Interviewer: We start with a 63-residue minibinder against a GntR family transcriptional regulator from Pseudomonadaceae.

The target is: MSSMREILELRLGLESQAVALAARRRTEEQLAAMRQALDDYQDALAGARSCVEADRRFHLLIAEATGNPYFGEIMRHPGDAPIPRNRIDSGERNGKELARHGYLANLEHEAILKAIRHQDPDAARAAMWSHLSNSRERFAPDE

The starting binder is: MSSRLLEIDPERGKVDGYNIRNSFPFRRSAGKSPLIVAHLEHPDRPDLLAVFDPDTNTAVLLE

Predicted complex (target, then binder):
């Protein structure tokens, strides 16, 4: 049986692979859709609304841009070892901390999109890996 | 995009000559078997990610 650490490593690798493929394969239309998802994320953040749907849409658009439907099938469902992404989704309300976490995640999303726009798979992989690792640390359940 | 079918060697626990470093079944839509995602390693080649779909009995690279 694989350890939880090994399972999470596999999921991080899978999602980082998806973004690298997306950077090589995305169409201009798909890039525009990703931009729109991040604009929606920023609008929700500014309005103190949930960013869950926009965040999910951004990541699913990346999975779809790989051209390989298995990424979407895996990434659409969180599974046994999800990487936590947003405490707003847990109903927790610490406005100052949540705004800071939302702002940091937004910067990470912009770095990912920039790498995808430039069609730079190595930069995209690194940006996604960093984002998911940071997200896990920021939003991990208490020990 | 093209997906290459992988050759599984069950007696040696290998996929297309690679060793399986780890694997995990990732659940998907109801009514479908989990997809088994595997991290493949080889001493002379870069690591790969692969998926085995039990419903179609196929293994392909995640590329």
């Amino acid at each position: 049986m694989s350890s939880m650490r090994e399972i999470l490593e596999l999921r991080l690798g899978l999602e980082s692979q998806a973004v690298a493929l997306a950077a090589r394969r995305r169409t201009e239309e798909q890039l525009a859709a990703m931009r729109q998802a991040l604009d929606d994320y920023q609008d929700a953040l500014a309005g103190a609304r949930s960013c869950v749907e926009a965040d999910r849409r951004f990541h699913l658009l990346i999975a779809e841009a790989t051209g390989n439907p298995y990424f979407g099938e895996i990434m659409r469902h969180p599974g046994d070892a999800p990487i936590p992404r947003n405490r707003i989704d847990s109903g927790e309300r610490n406005g100052k901390e949540l705004a800071r976490h939302g702002y940091l995640a937004n910067l990470e999303h912009e770095a990912i999109l920039k790498a995808i726009r430039h069609q730079d798979p190595d930069a995209a992989r690194a940006a996604m890996w960093s984002h998911l690792s940071n997200s896990r640390e920021r939003f991990a359940p208490d020990e | 995009m093209s997906s290459r079918l992988l050759e599984i060697d069950p007696e040696r626990g290998k996929v297309d000559g690679y060793n399986i470093r780890n694997s995990f079944p990732f659940r998907r839509s109801a009514g479908k078997s989990p997809l088994i995602v595997a991290h493949l390693e080889h001493p002379d080649r870069p690591d790969l990610l692969a998926v085995f779909d039990p419903d179609t009995n196929t293994a392909v690279l995640l590329e």

How does it sit?

Designer: Four binder strands lie against a mostly helical site. The binder's F24, F26, L35 and V37 cover a hydrophobic patch including target I7, L10 and I74, while its V51 and V60 meet target Y70. Binder R27 forms a salt bridge with target D80, as binder R28 and K32 do with target E73. The structures and binding outcomes here are all predictions, with no measurements behind them.

Interviewer: Each mutant is compared with the parent, the best design so far. What does the binder replacement V37I do?

Designer: V37, on strand 2, rests against target L10 and I74. Predicted affinity decreases sharply, and no reliable pose emerges. There may be too little room for an extra methyl group.

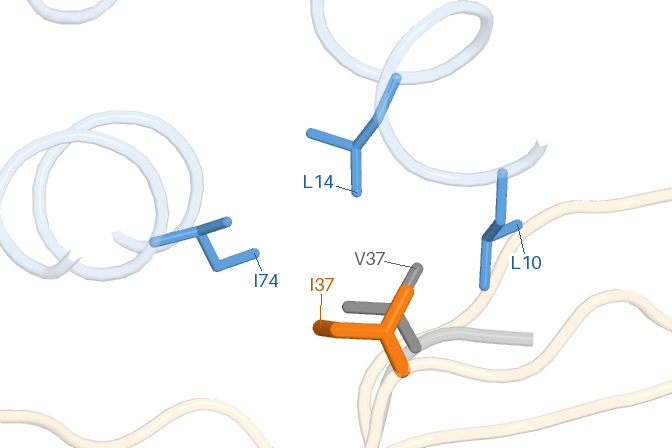
V37I beside target L10, L14 and I74, with the old side chain gray, the new one orange and target residues blue. Throughout, dashed lines are the polar contacts of just the one model drawn; the description keeps to bonds found in a majority of the models.

Interviewer: What about S29D?

Designer: This loop serine hydrogen-bonds through its backbone to target H77. The replacement is predicted to stabilize the complex and is carried forward. D29 forms a salt bridge with target R76, and binder N22 gains a hydrogen bond to target S2. Negative charge probably suits the arginine's neighbourhood.

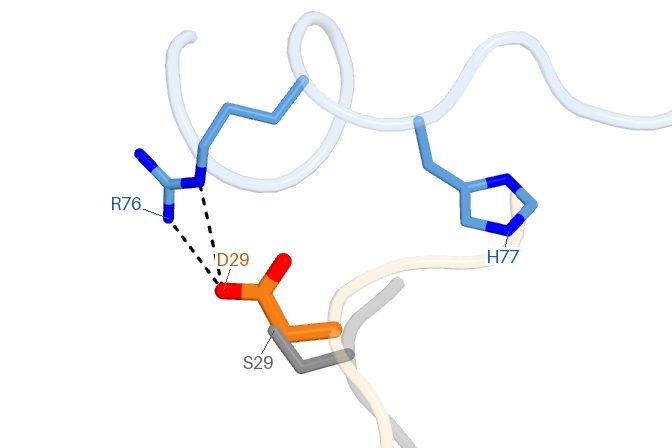
S29D with target R76 and H77.

Interviewer: And E63K, at the binder's end?

Designer: The backbone of E63 hydrogen-bonds to target N68. This mutant is far less likely to bind, by the model, and has no dependable placement. Reversing the charge may bring repulsion from nearby target R25.

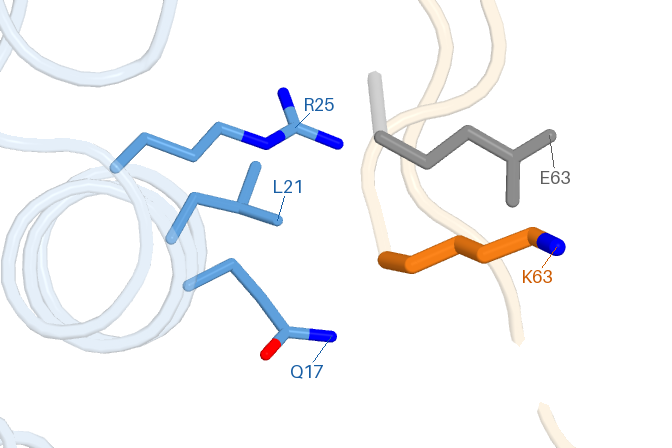
E63K with target Q17, L21 and R25.

Interviewer: How do M1W, R27S and L49T fare together?

Designer: Loop residues M1 and R27 touch target R25 and H77 respectively, and L49, on strand 3, meets target L14. The combination is predicted to destabilize the complex greatly, leaving the pose uncertain. Shorter side chains at 27 and 49 could sacrifice packing, but no replacement can be blamed individually.

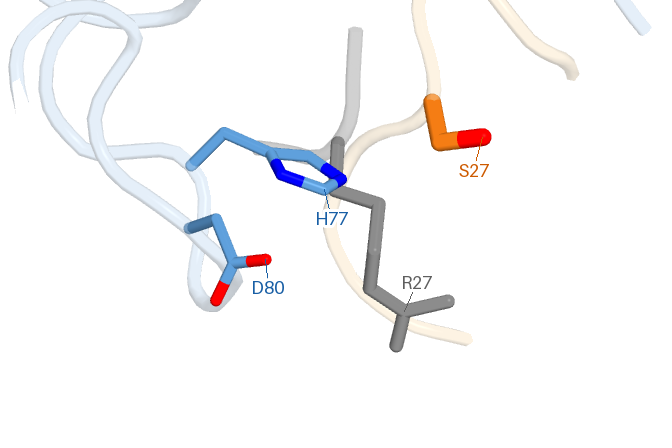
R27S with target H77 and D80.

Interviewer: What happens with K14R, S23I and F24Y?

Designer: K14, in a loop, has no lasting target contact. On strand 1, the S23 backbone hydrogen-bonds to target S2, and F24 lies against target I7 and D80. Predicted affinity decreases steeply. I23 only grazes target S2, while Y24 meets target S2, I7 and L10. Binder T58 gains a hydrogen bond to target Y70, but binder M1, N22 and R28 lose contacts. Strand 1 may be sitting less favorably.

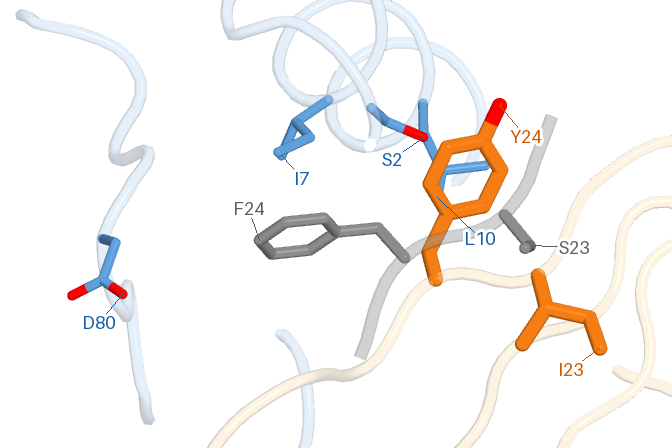
F24Y and S23I with target S2, I7, L10 and D80.

Interviewer: And F26W, on the same strand?

Designer: F26 nestles among target I7, L10, R11 and I74. By the model, tryptophan makes the design much less likely to bind. No convincing pose remains, suggesting that the larger ring overfills this space.

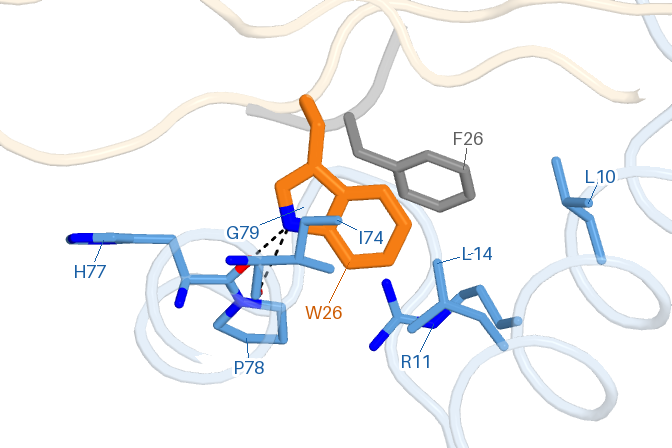
F26W with target L10, R11, L14, I74, H77, P78 and G79.

Interviewer: What of R21T, L49F and D53L?

Designer: R21, on strand 1, has no persistent contact in this parent. On strand 3, L49 touches target L14, and D53 both touches and hydrogen-bonds to target Y70. Predicted affinity decreases greatly, and the binder cannot be placed reliably. Leucine cannot supply that side-chain bond, and phenylalanine may crowd the helix, though their effects are not separated.

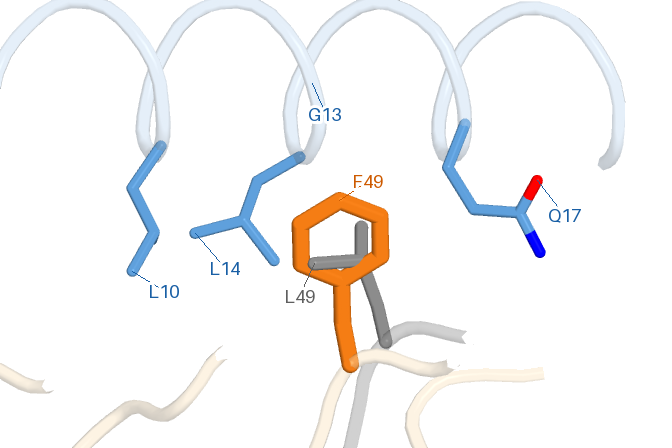
L49F with target L10, G13, L14 and Q17.

Interviewer: How about L5R, P10V and F24Y?

Designer: Loop residues L5 and P10 make no sustained target contact, while F24 meets target I7 and D80. Predicted affinity increases, and this mutant becomes the parent. R5 and V10 stay off the interface. Y24 keeps both contacts and adds a hydrogen bond to target D80, although binder M1 loses its packing and N22 its hydrogen bonds. The hydroxyl plausibly helps, but F24Y also appears in a much poorer mutant, so credit belongs to the set.

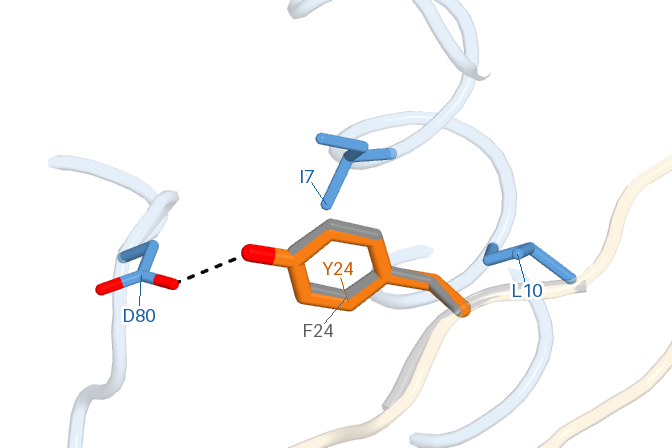
F24Y with target I7, L10 and D80.

Interviewer: What do N22V, R28F and L35K do?

Designer: N22 touches target L10, R28 pairs with target E73 from its loop, and L35, on strand 2, covers target Y70 and I74. Together they are predicted to destabilize the complex severely. V22 and F28 spread over more residues, but the salt bridge disappears, K35 leaves target I74, and binder F26 loses target I7 and L10. The added packing apparently cannot compensate.

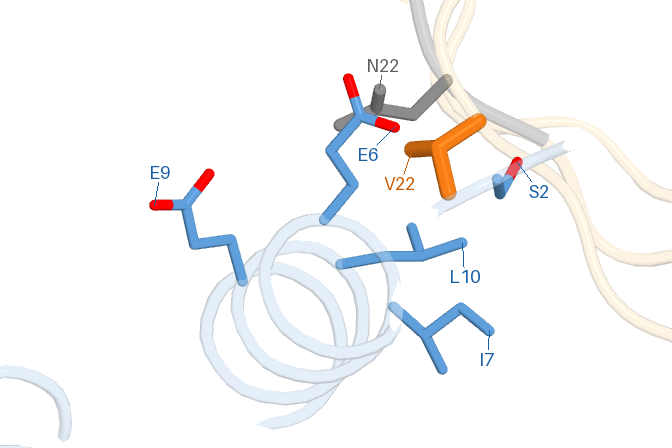
N22V with target S2, E6, I7, E9 and L10.

Interviewer: And R28H alone?

Designer: R28 lies along target E73, forming that salt bridge. The mutant is far less likely to bind, by the model. H28 has no stable contact, and binder F26 trades target I7, L10 and R11 for E73. Histidine is shorter and mostly neutral, so arginine's reach and charge probably help position the neighbouring strand.

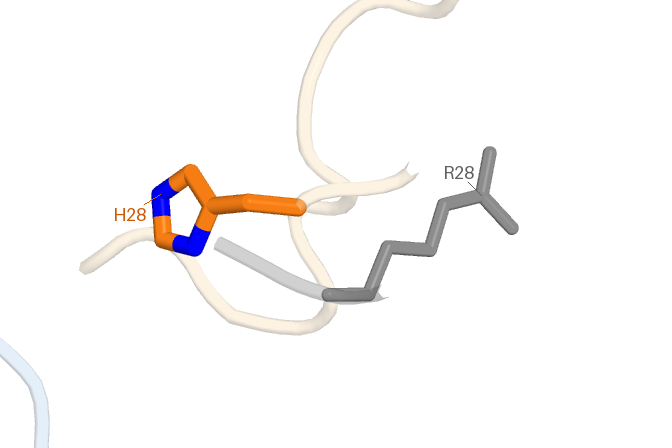
R28H, with the old binder laid onto the new pose and no target residue close enough to draw.

Interviewer: What does D29E change?

Designer: D29 has the salt bridge to target R76. Predicted affinity is about the same, so the parent stays. E29 merely brushes target H77, while binder N22 regains its hydrogen bond to the backbone of target E6. Perhaps negative charge here matters more than a particular bridge.

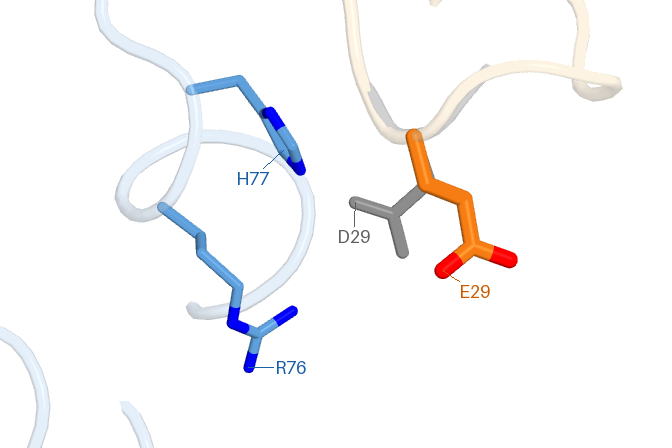
D29E with target R76 and H77.

Interviewer: And E63Q?

Designer: E63 still bonds through its backbone to target N68. Predicted stability is essentially unchanged, and the parent is retained. Q63 preserves the bond, and binder N22 again reaches the backbone of target E6. Negative charge seems dispensable here, which fits lysine's problem being its positive charge.

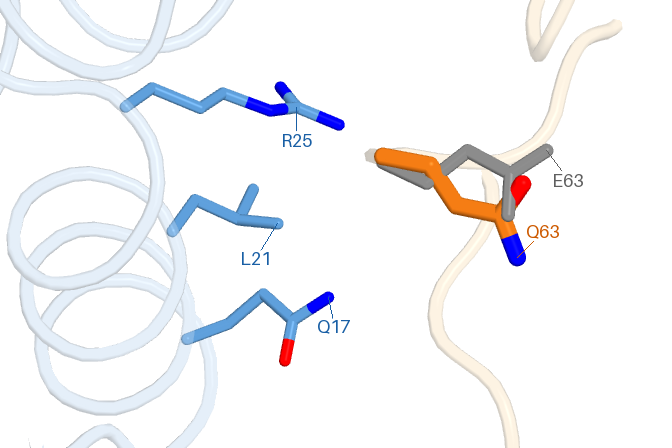
E63Q with target Q17, L21 and R25.

Interviewer: What comes of N22H, S23L and T58I?

Designer: N22 meets target L10, the S23 backbone bonds to target S2, and T58, on strand 4, skims target Y70. Predicted affinity decreases heavily, with no trustworthy pose. Bulkier residues may disturb strand 1, though T58I could also contribute.

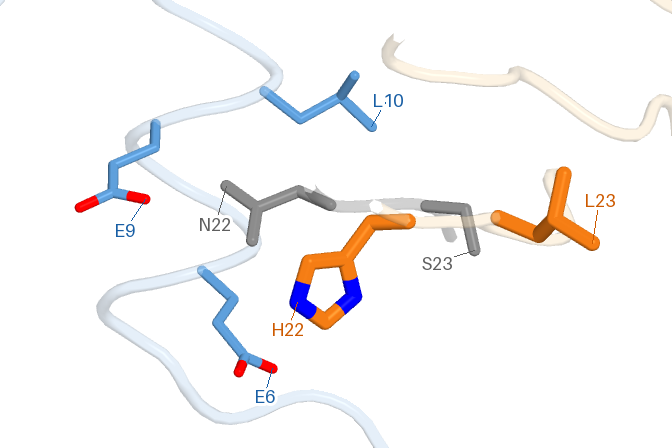
N22H and S23L with target E6, E9 and L10.

Interviewer: How does L61P fare?

Designer: L61, on strand 4, makes only glancing contact with target N68. The mutant is more likely to bind, by the model, and becomes the parent. P61 touches just as lightly, and binder N22 recovers its bond to the backbone of target E6. That bond also returns in mutants with unchanged outcomes, so the contacts don't explain the gain. Proline might stiffen the binder's tail.

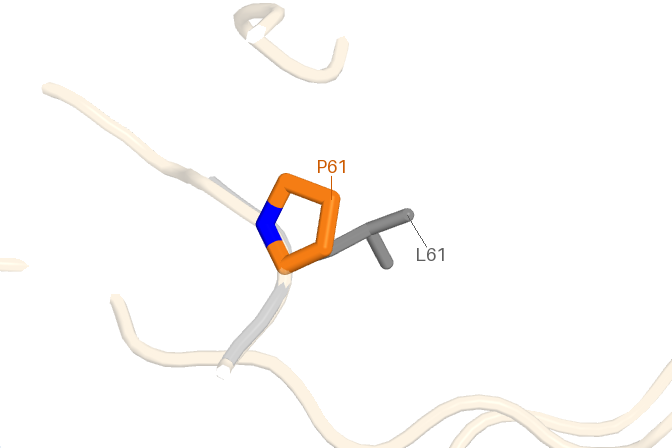
L61P, with no target residue close enough to draw.

Interviewer: What about Y24R, R27L and D29F?

Designer: Y24 touches target I7 and hydrogen-bonds to target D80. R27 lies against target H77 and also pairs with D80, while D29 now only grazes target R76. The replacements are predicted to destabilize the complex strongly. R24 meets target I7 and L10, L27 keeps target H77, and F29 covers target R76, H77 and P78. Both bonds to D80 vanish, along with binder S23's backbone bond and some packing by binder F26 and V37. Those losses probably outweigh the new contacts.

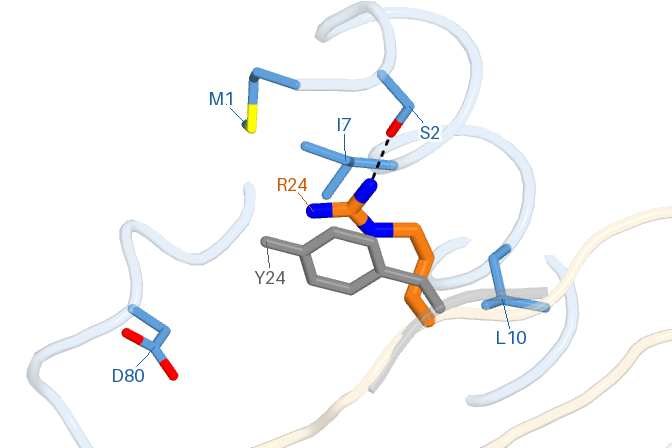
Y24R with target M1, S2, I7, L10 and D80.

Interviewer: And D53M?

Designer: D53 sits against target Y70 and hydrogen-bonds to it. Predicted affinity decreases. M53 keeps the packing without the bond, and binder K32 loses its salt bridge to target E73. The tyrosine likely prefers a hydrogen-bond acceptor here, consistent with the mutant containing D53L.

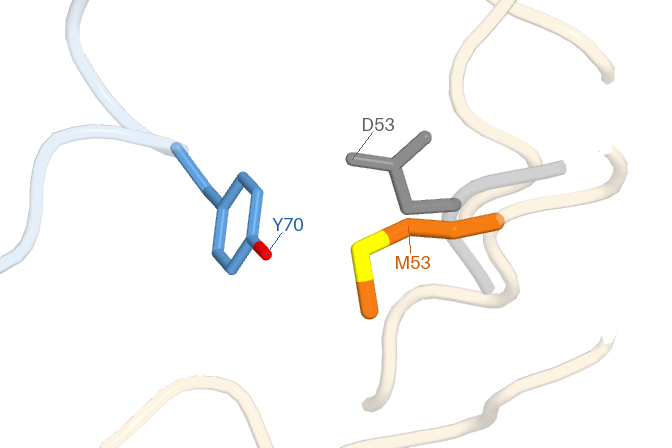
D53M with target Y70.

Interviewer: Which design comes out best overall?

Designer: The one carrying L5R, P10V, F24Y, S29D and L61P. By the model, it is far more likely to bind than the start, and its interface is confidently predicted.

Its sequence is: MSSRRLEIDVERGKVDGYNIRNSYPFRRDAGKSPLIVAHLEHPDRPDLLAVFDPDTNTAVPLE

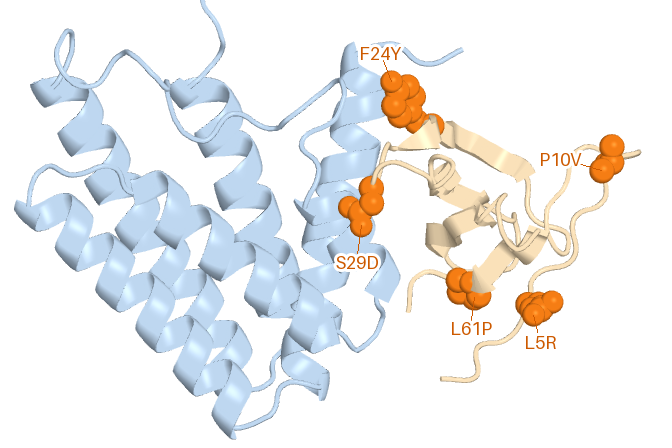
The final complex, with the target pale blue, the binder pale orange and side chains that differ from the start as orange spheres.

Interviewer: What does this target want from a binder?

Designer: The predictions favor a closely fitted hydrophobic face. Binder F26 sits among target I7, L10, R11 and I74, binder V37 and L49 cover target L14, and binder L35, V51 and V60 gather around target Y70.

Around that face, they favor polar partners: long, positive side chains at binder 27, 28 and 32 for target D80 and E73, aspartate at 53 for target Y70, and an acidic residue at 29. Tyrosine at 24 can bond to target D80, depending on the accompanying replacements. The backbones of binder 23, 62 and 63 hold the edges at target S2, Q17 and N68.

They disfavor enlarging binder F26 or V37, giving up the arginine at 28 or the hydrogen bond at 53, and placing lysine at 63. Bulky residues at 23 and the loss of partners for target D80 also look unfavorable, though that evidence comes only from combined replacements.